Q: Which surface of the multidrug resistance operon repressor from Eubacteriales does this minibinder cover?

Target: MINEKDTVAGSRCMCGCGEPGMEPLQMYFSVIYRHGRVMHDKAMKQFGLTGQQMGYLKNINAAPGLSQEELAKQMHIDKGAVAKSLKVLVKKGYVIRKRNPDDKRAYCLFPTEKAEGIKRRGEKHFNEFEREITKGLTEEERETLGRLLGIVTDNIAKMLERGDL

Starting binder: ELLSLEEMEEILTIMIEMAQELKKDGSPKAKKLLKKLYPLLEEMSKFIAELEDEDKDEGESEDDLEERLKKLQRGLKQFMKEYNEFKKNQ

Here is the predicted structure of the unmutated complex.
Amino acid sequence: MINEKDTVAGSRCMCGCGEPGMEPLQMYFSVIYRHGRVMHDKAMKQFGLTGQQMGYLKNINAAPGLSQEELAKQMHIDKGAVAKSLKVLVKKGYVIRKRNPDDKRAYCLFPTEKAEGIKRRGEKHFNEFEREITKGLTEEERETLGRLLGIVTDNIAKMLERGDL
Amino acid sequence: ELLSLEEMEEILTIMIEMAQELKKDGSPKAKKLLKKLYPLLEEMSKFIAELEDEDKDEGESEDDLEERLKKLQRGLKQFMKEYNEFKKNQ
């Protein structure tokens, strides 16, 4: 929250010139996600995909045979939303979907040659994005940040599992 | 007379297993076969997905679907001849 008068006995500015790390963590998460999503969607448009759909393909390329349920869990995305996106990916020739022999209501997912063919370009975009947004961090700081964000992510996942939201 | 959806899924499973085997083999002959198998695999997956789709706004005619299936079956038959020769020579 910013207001016109941020000067008190202590020379505080309210124009939004606060130091890094002084804002609530949620504000940083919101900014990164919102702008990142726009950039990812723009970059993936050449493939007829959203950034999220490329994220699905990344996981499927990394683990052919991954179930639709496992994908939804790993990405913390609603099962119905995943199912809808996967239908689109099958229709566009990016994903092969096969019923799970142990549970015919479930699907196992495999990449097509088309999905493998764009893997490098998708990886390049996300790697460059990550490199740019972490510019100014040492390698140790990047590793620490990743570990800490992993803990925060696990906490949210546990809240969802318990139904706190 | 026409293949059931369940029979198509069984065929799809076999096709995926063959693709995994060929990819693991990695020889030039296996790679050539894999390049021929992928389009058939993709078409079978799309065909099954279209048959399962509840919201068919632009569904194909029954004749068009039958022709697609016949074409896919012919492609698979030709592929299996080459695949069986590959397996005999291992």

A: The binder's first two helices lie across target strands and neighboring helices, where basic side chains surround the hydrophobic I96 and F110, with acidic E113 and E116 to one side. All structures and binding effects here are computational estimates that await experimental testing. Each design is compared with the working design, the best so far, and its substitutions carry forward only if it does better.

Q: Substitutions always refer to the binder. What do L34H and Y38D do? L34 has no steady contact, and Y38 rests against target E113.

A: Predicted affinity is about the same. Both new residues touch E113, apparently without net benefit.

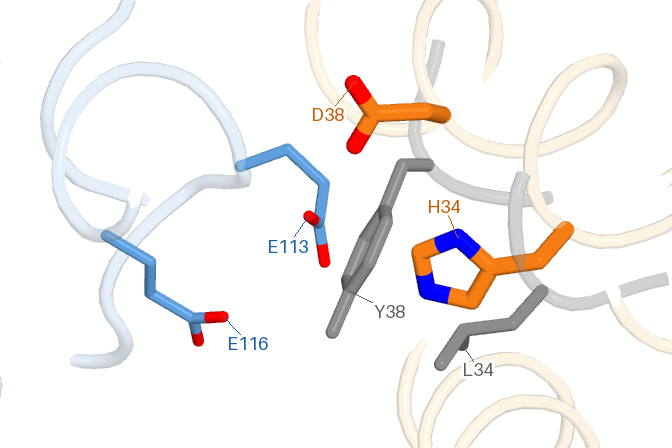
L34H and Y38D near E113 and E116, with old side chains gray, new ones orange and target residues blue. Here and below, any dashes link polar atoms that lie close in one sampled model; some don't hold up in repeat predictions, and the text doesn't count them.

Q: And E6D, S45A and A49V? E6 pairs with target K104, S45 touches I96 and hydrogen-bonds to the R97 backbone, and A49 grazes V90 and R97.

A: Predicted binding is stronger, making this the working design. D6 pairs with R99 and K104, A45 keeps only I96, and V49 nestles against K87, V90 and K91. Binder D53 gains a salt bridge to K91. Fuller packing by valine may help, though no substitution is isolated.

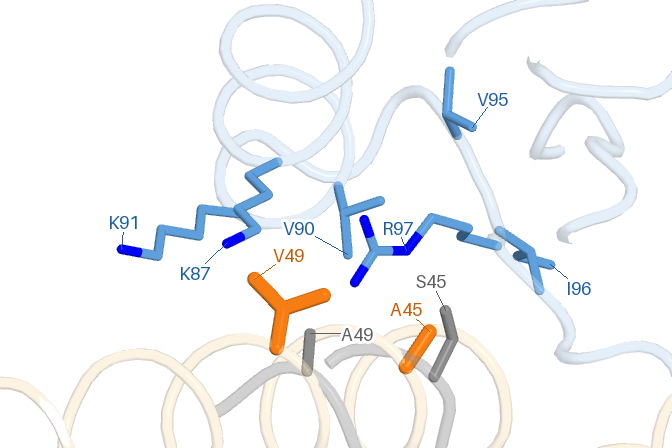
S45A and A49V beside target K87, V90, K91, I96 and R97.

Q: What about D6L and E42D? D6 bridges to target R99 and K104, and E42 touches G93.

A: Predicted affinity is lower, and the binder's placement is uncertain. Leucine cannot form salt bridges, a plausible cost.

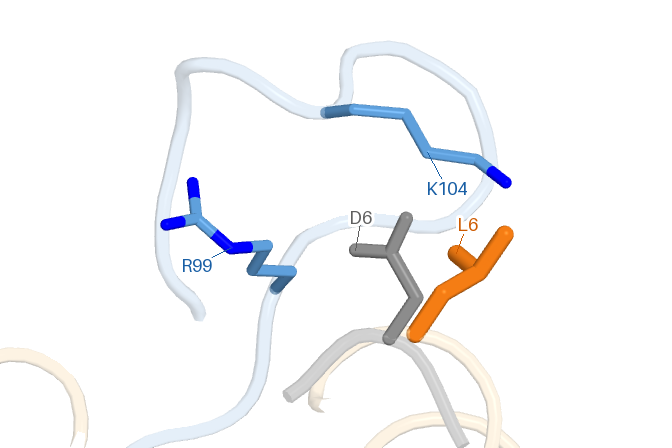
D6L near target R99 and K104.

Q: L12 lies against target I96 and K98, and E52 pairs with R97 and R99. What follows from L12V and E52K?

A: Much weaker predicted binding, with no reliable pose. Lysine would face two arginines that probably repel it, and valine has less reach than leucine.

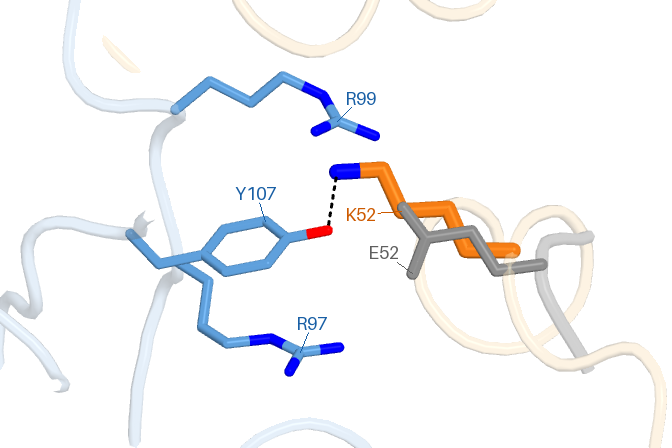
E52K with target R97, R99 and Y107.

Q: How do E9R and Y38W fare? E9 touches target R99 and hydrogen-bonds to its backbone, while Y38 meets E113.

A: Predicted affinity is far lower, and the model cannot place the binder with confidence. Positive charge beside R99 or tryptophan's bulk could be responsible.

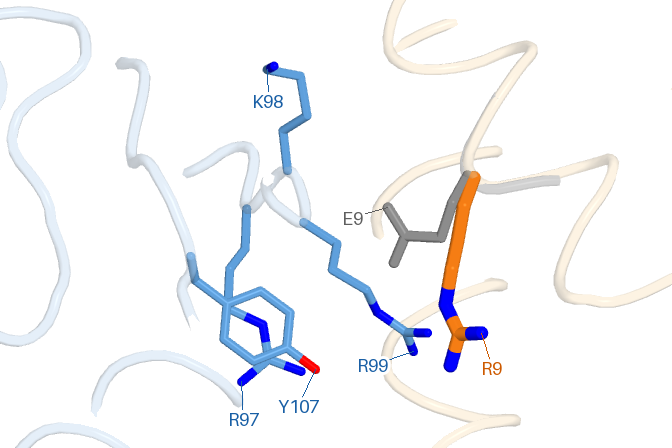
E9R overlaid on the earlier pose, near target R97, K98 and R99.

Q: Suppose Y38D comes with E50D? Y38 touches target E113, and E50 only brushes K91.

A: Predicted binding is essentially unchanged. D50 forms a salt bridge with K91, but D38 sits near the like-charged E113 and binder D6 loses R99, so the effects may cancel.

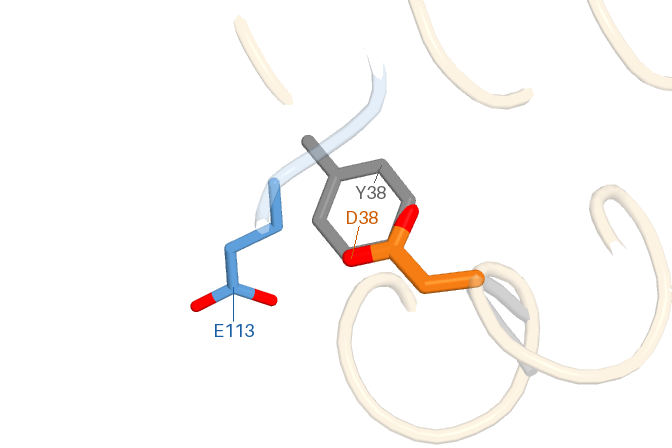
Y38D beside target E113.

Q: What of K23S and D53E? K23 pairs with target E116, and D53, in a loop, with K87 and K91.

A: Predicted binding is weaker, and the pose is doubtful. Serine gives up a charge pair, while the longer glutamate may fit the lysines less well.

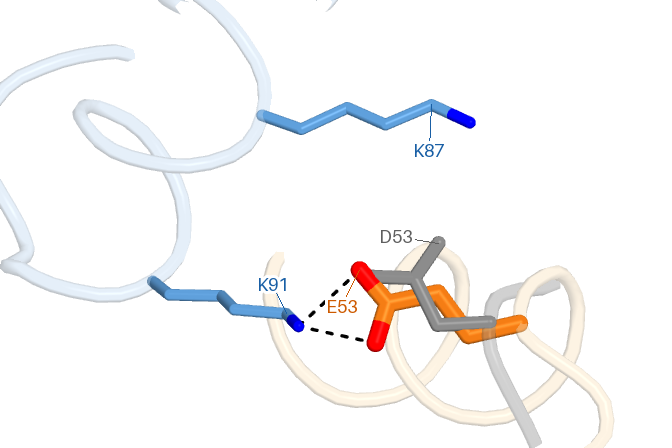
D53E with target K87 and K91.

Q: And I16V with E50D? I16 contacts target I96, K98 and F110, and E50 skims K91.

A: Predicted affinity is much higher, and this becomes the working design. V16 keeps K98 and F110, and D50 pairs with K91, although the binder's D6 loses K104 and its E52 loses R99. E50D brought no gain alongside Y38D, which hints that the smaller valine matters, but the contacts leave the size of the gain unexplained.

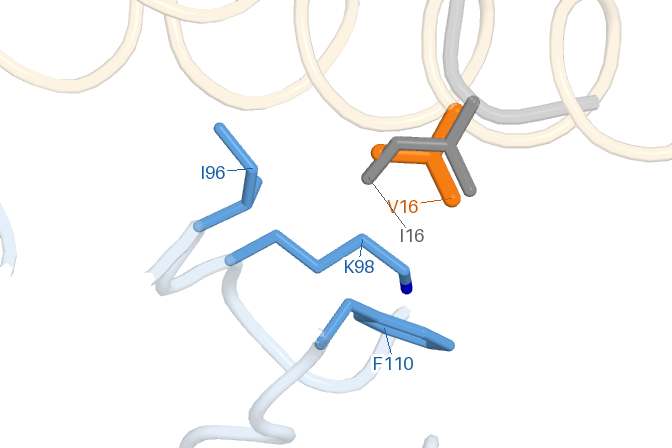
I16V among target I96, K98 and F110.

Q: What happens with V16Y and V49W? V16 sits against target K98 and F110, and V49 against K87, V90 and K91.

A: The complex has no dependable pose, and predicted binding is far weaker. Large rings probably crowd one or both sites.

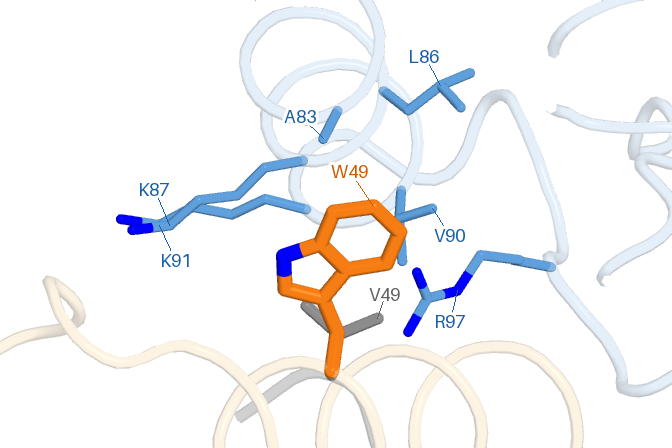
V49W near target K87, V90, K91 and R97.

Q: A45 touches target I96, and D53 pairs with K91. How about A45E and D53E?

A: Predicted affinity is much lower, with the binding mode unresolved. A charge against hydrophobic I96 is likely costly, and D53E may contribute.

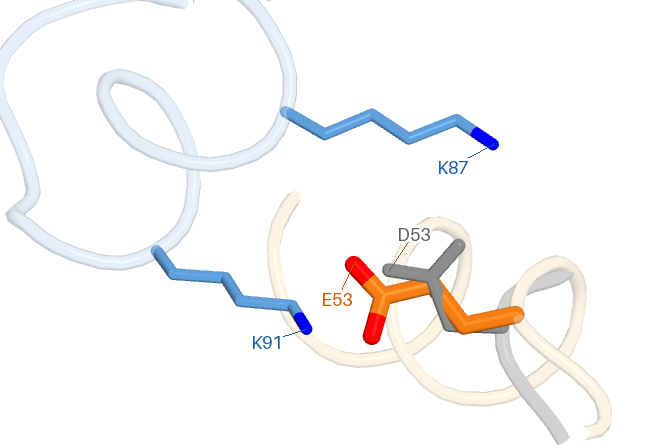
D53E overlaid on the earlier pose, beside target K87 and K91.

Q: What do L12F and V16I give? Both existing residues contact target K98, and V16 also meets F110.

A: Far weaker predicted binding and an uncertain placement. Earlier designs accommodate I16, so phenylalanine, or the combined bulk on neighboring helical turns, may cause crowding.

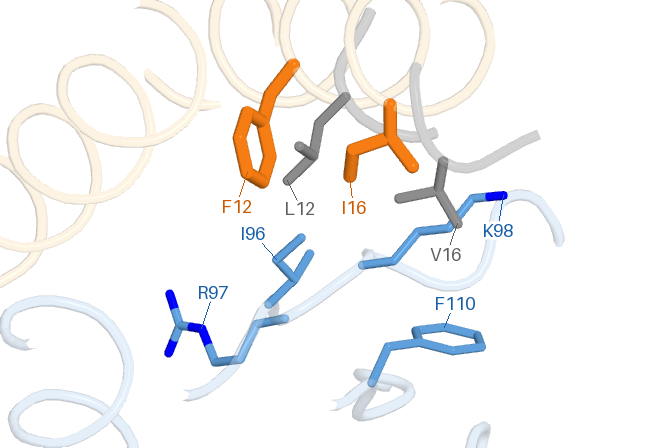
L12F and V16I beside target I96, K98 and F110.

Q: And D50L with E52S? D50 forms a salt bridge with target K91, and E52 with R97.

A: Here predicted affinity is far lower. Neither new residue holds a steady contact, suggesting that this basic patch needs acidic partners.

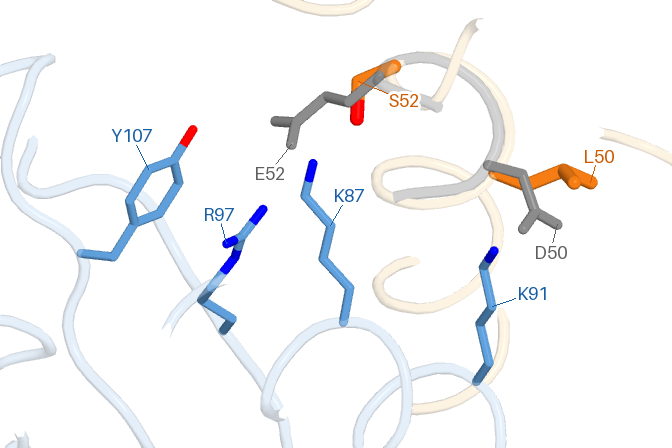
D50L and E52S near target K87, K91, R97 and Y107.

Q: How does Y38D do with E42V? Y38 contacts target E113, and E42 now touches I96 and T112.

A: Predicted binding is stronger, so both enter the working design. D38 hydrogen-bonds to the E113 backbone despite the nearby like charge, V42 rests on T112, and binder L12 regains I96. Y38D gave no gain in earlier pairings, so valine may help it settle.

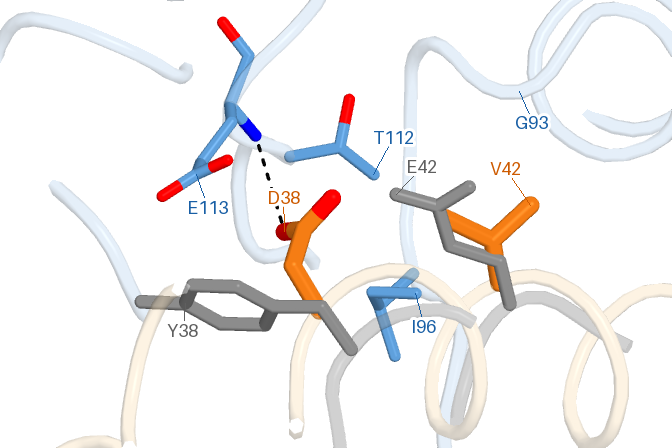
Y38D and E42V with target G93, I96, T112 and E113.

Q: What about E17K and D53E? E17 has no steady contact, and D53 pairs with target K91.

A: Predicted affinity is much lower, without a trustworthy pose. Every design carrying D53E loses ground, which casts suspicion on the longer side chain, though it never appears alone.

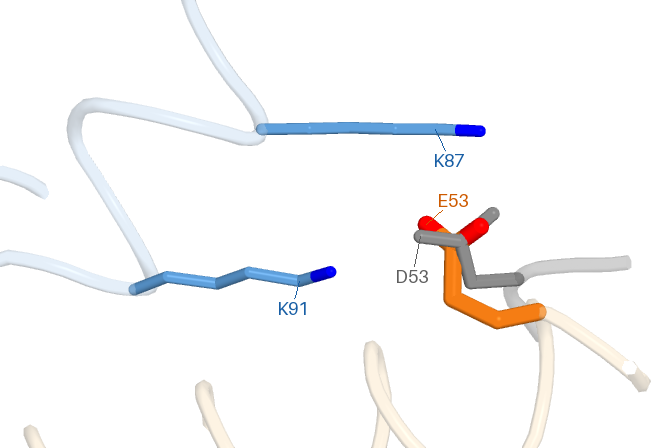
D53E placed on the earlier pose, near target K87 and K91.

Q: And E1G with L34H? E1 makes no lasting contact, and L34 just reaches target E113.

A: Predicted affinity is higher, and the working design takes both. H34 touches and hydrogen-bonds to E113, while G1 stays uninvolved. That bond, absent in the earlier L34H design, is a plausible reason, though E1G could contribute.

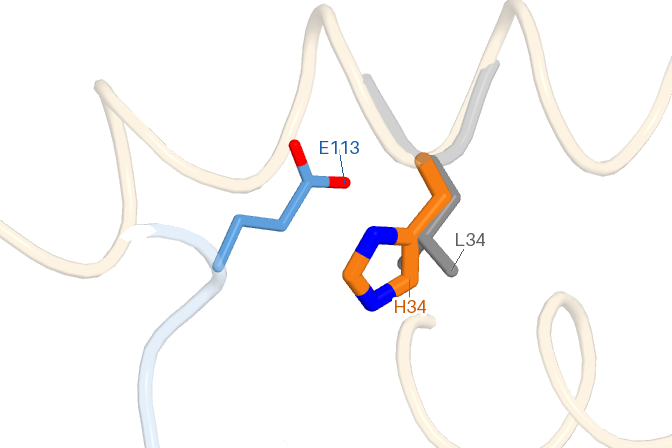
L34H beside target E113.

Q: What comes of D38Q, V42I and D53A? D38 bonds to the target's E113 backbone, V42 touches T112, and D53 pairs with K87 and K91.

A: Predicted binding is much weaker, and the pose is unreliable. Alanine forfeits the salt bridges, and the larger residues may fit poorly near T112 and E113.

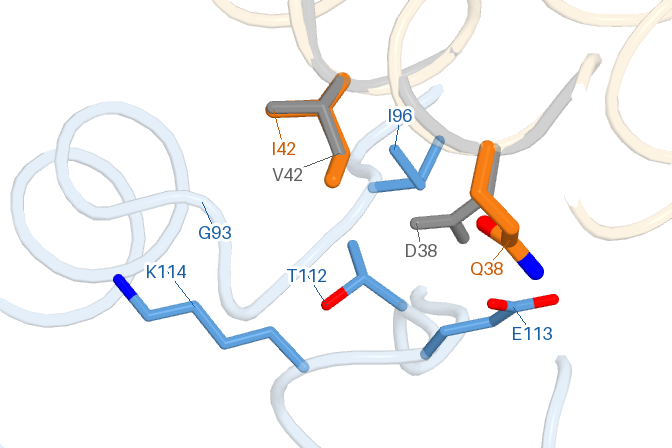
D38Q and V42I overlaid on the earlier pose, near target I96, T112 and E113.

Q: Neither K31 nor E67 steadily contacts the target. What do K31R and E67A change?

A: Predicted affinity stays about level. Both positions remain out of contact, which probably explains it, although binder D53 loses its bridge to K87.

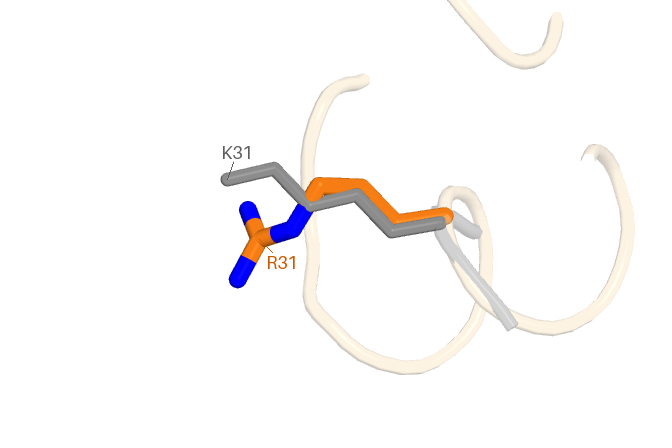
K31R, with no target residue close enough to draw.

Q: Which design is best overall?

A: The one carrying E1G, E6D, I16V, L34H, Y38D, E42V, S45A, A49V and E50D. Its predicted binding is far stronger than the starting binder's, and its modelled interface is confident.

Final binder: GLLSLDEMEEILTIMVEMAQELKKDGSPKAKKLHKKLDPLLVEMAKFIVDLEDEDKDEGESEDDLEERLKKLQRGLKQFMKEYNEFKKNQ

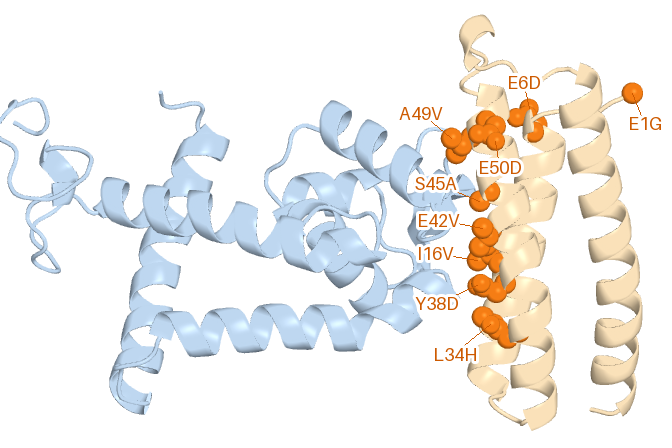
The final complex, with the target pale blue, the binder pale orange and substituted side chains as orange spheres.

Q: What does this target want from a binder?

A: The predictions favor compact hydrophobic residues at the center: binder L12, V16, L41 and A45 over target I96, K98 and F110, V42 against T112, and V49 against K87, V90 and K91. Around them they favor acids facing the basic residues, with D6 and E9 at R99, E52 at R97, and D53 at K87 and K91. D50 is retained, though its bridge to K91 is absent from the final model. On the acidic side, binder K23 pairs with E116, while H34 and D38 hydrogen-bond to E113.

The predictions disfavor aromatic bulk at binder positions 12, 16 and 49, charge at 45, positive charge at 9 or 52, removing the acids that face the basic patch, and lengthening D53. Because substitutions come in groups, each preference remains an inference.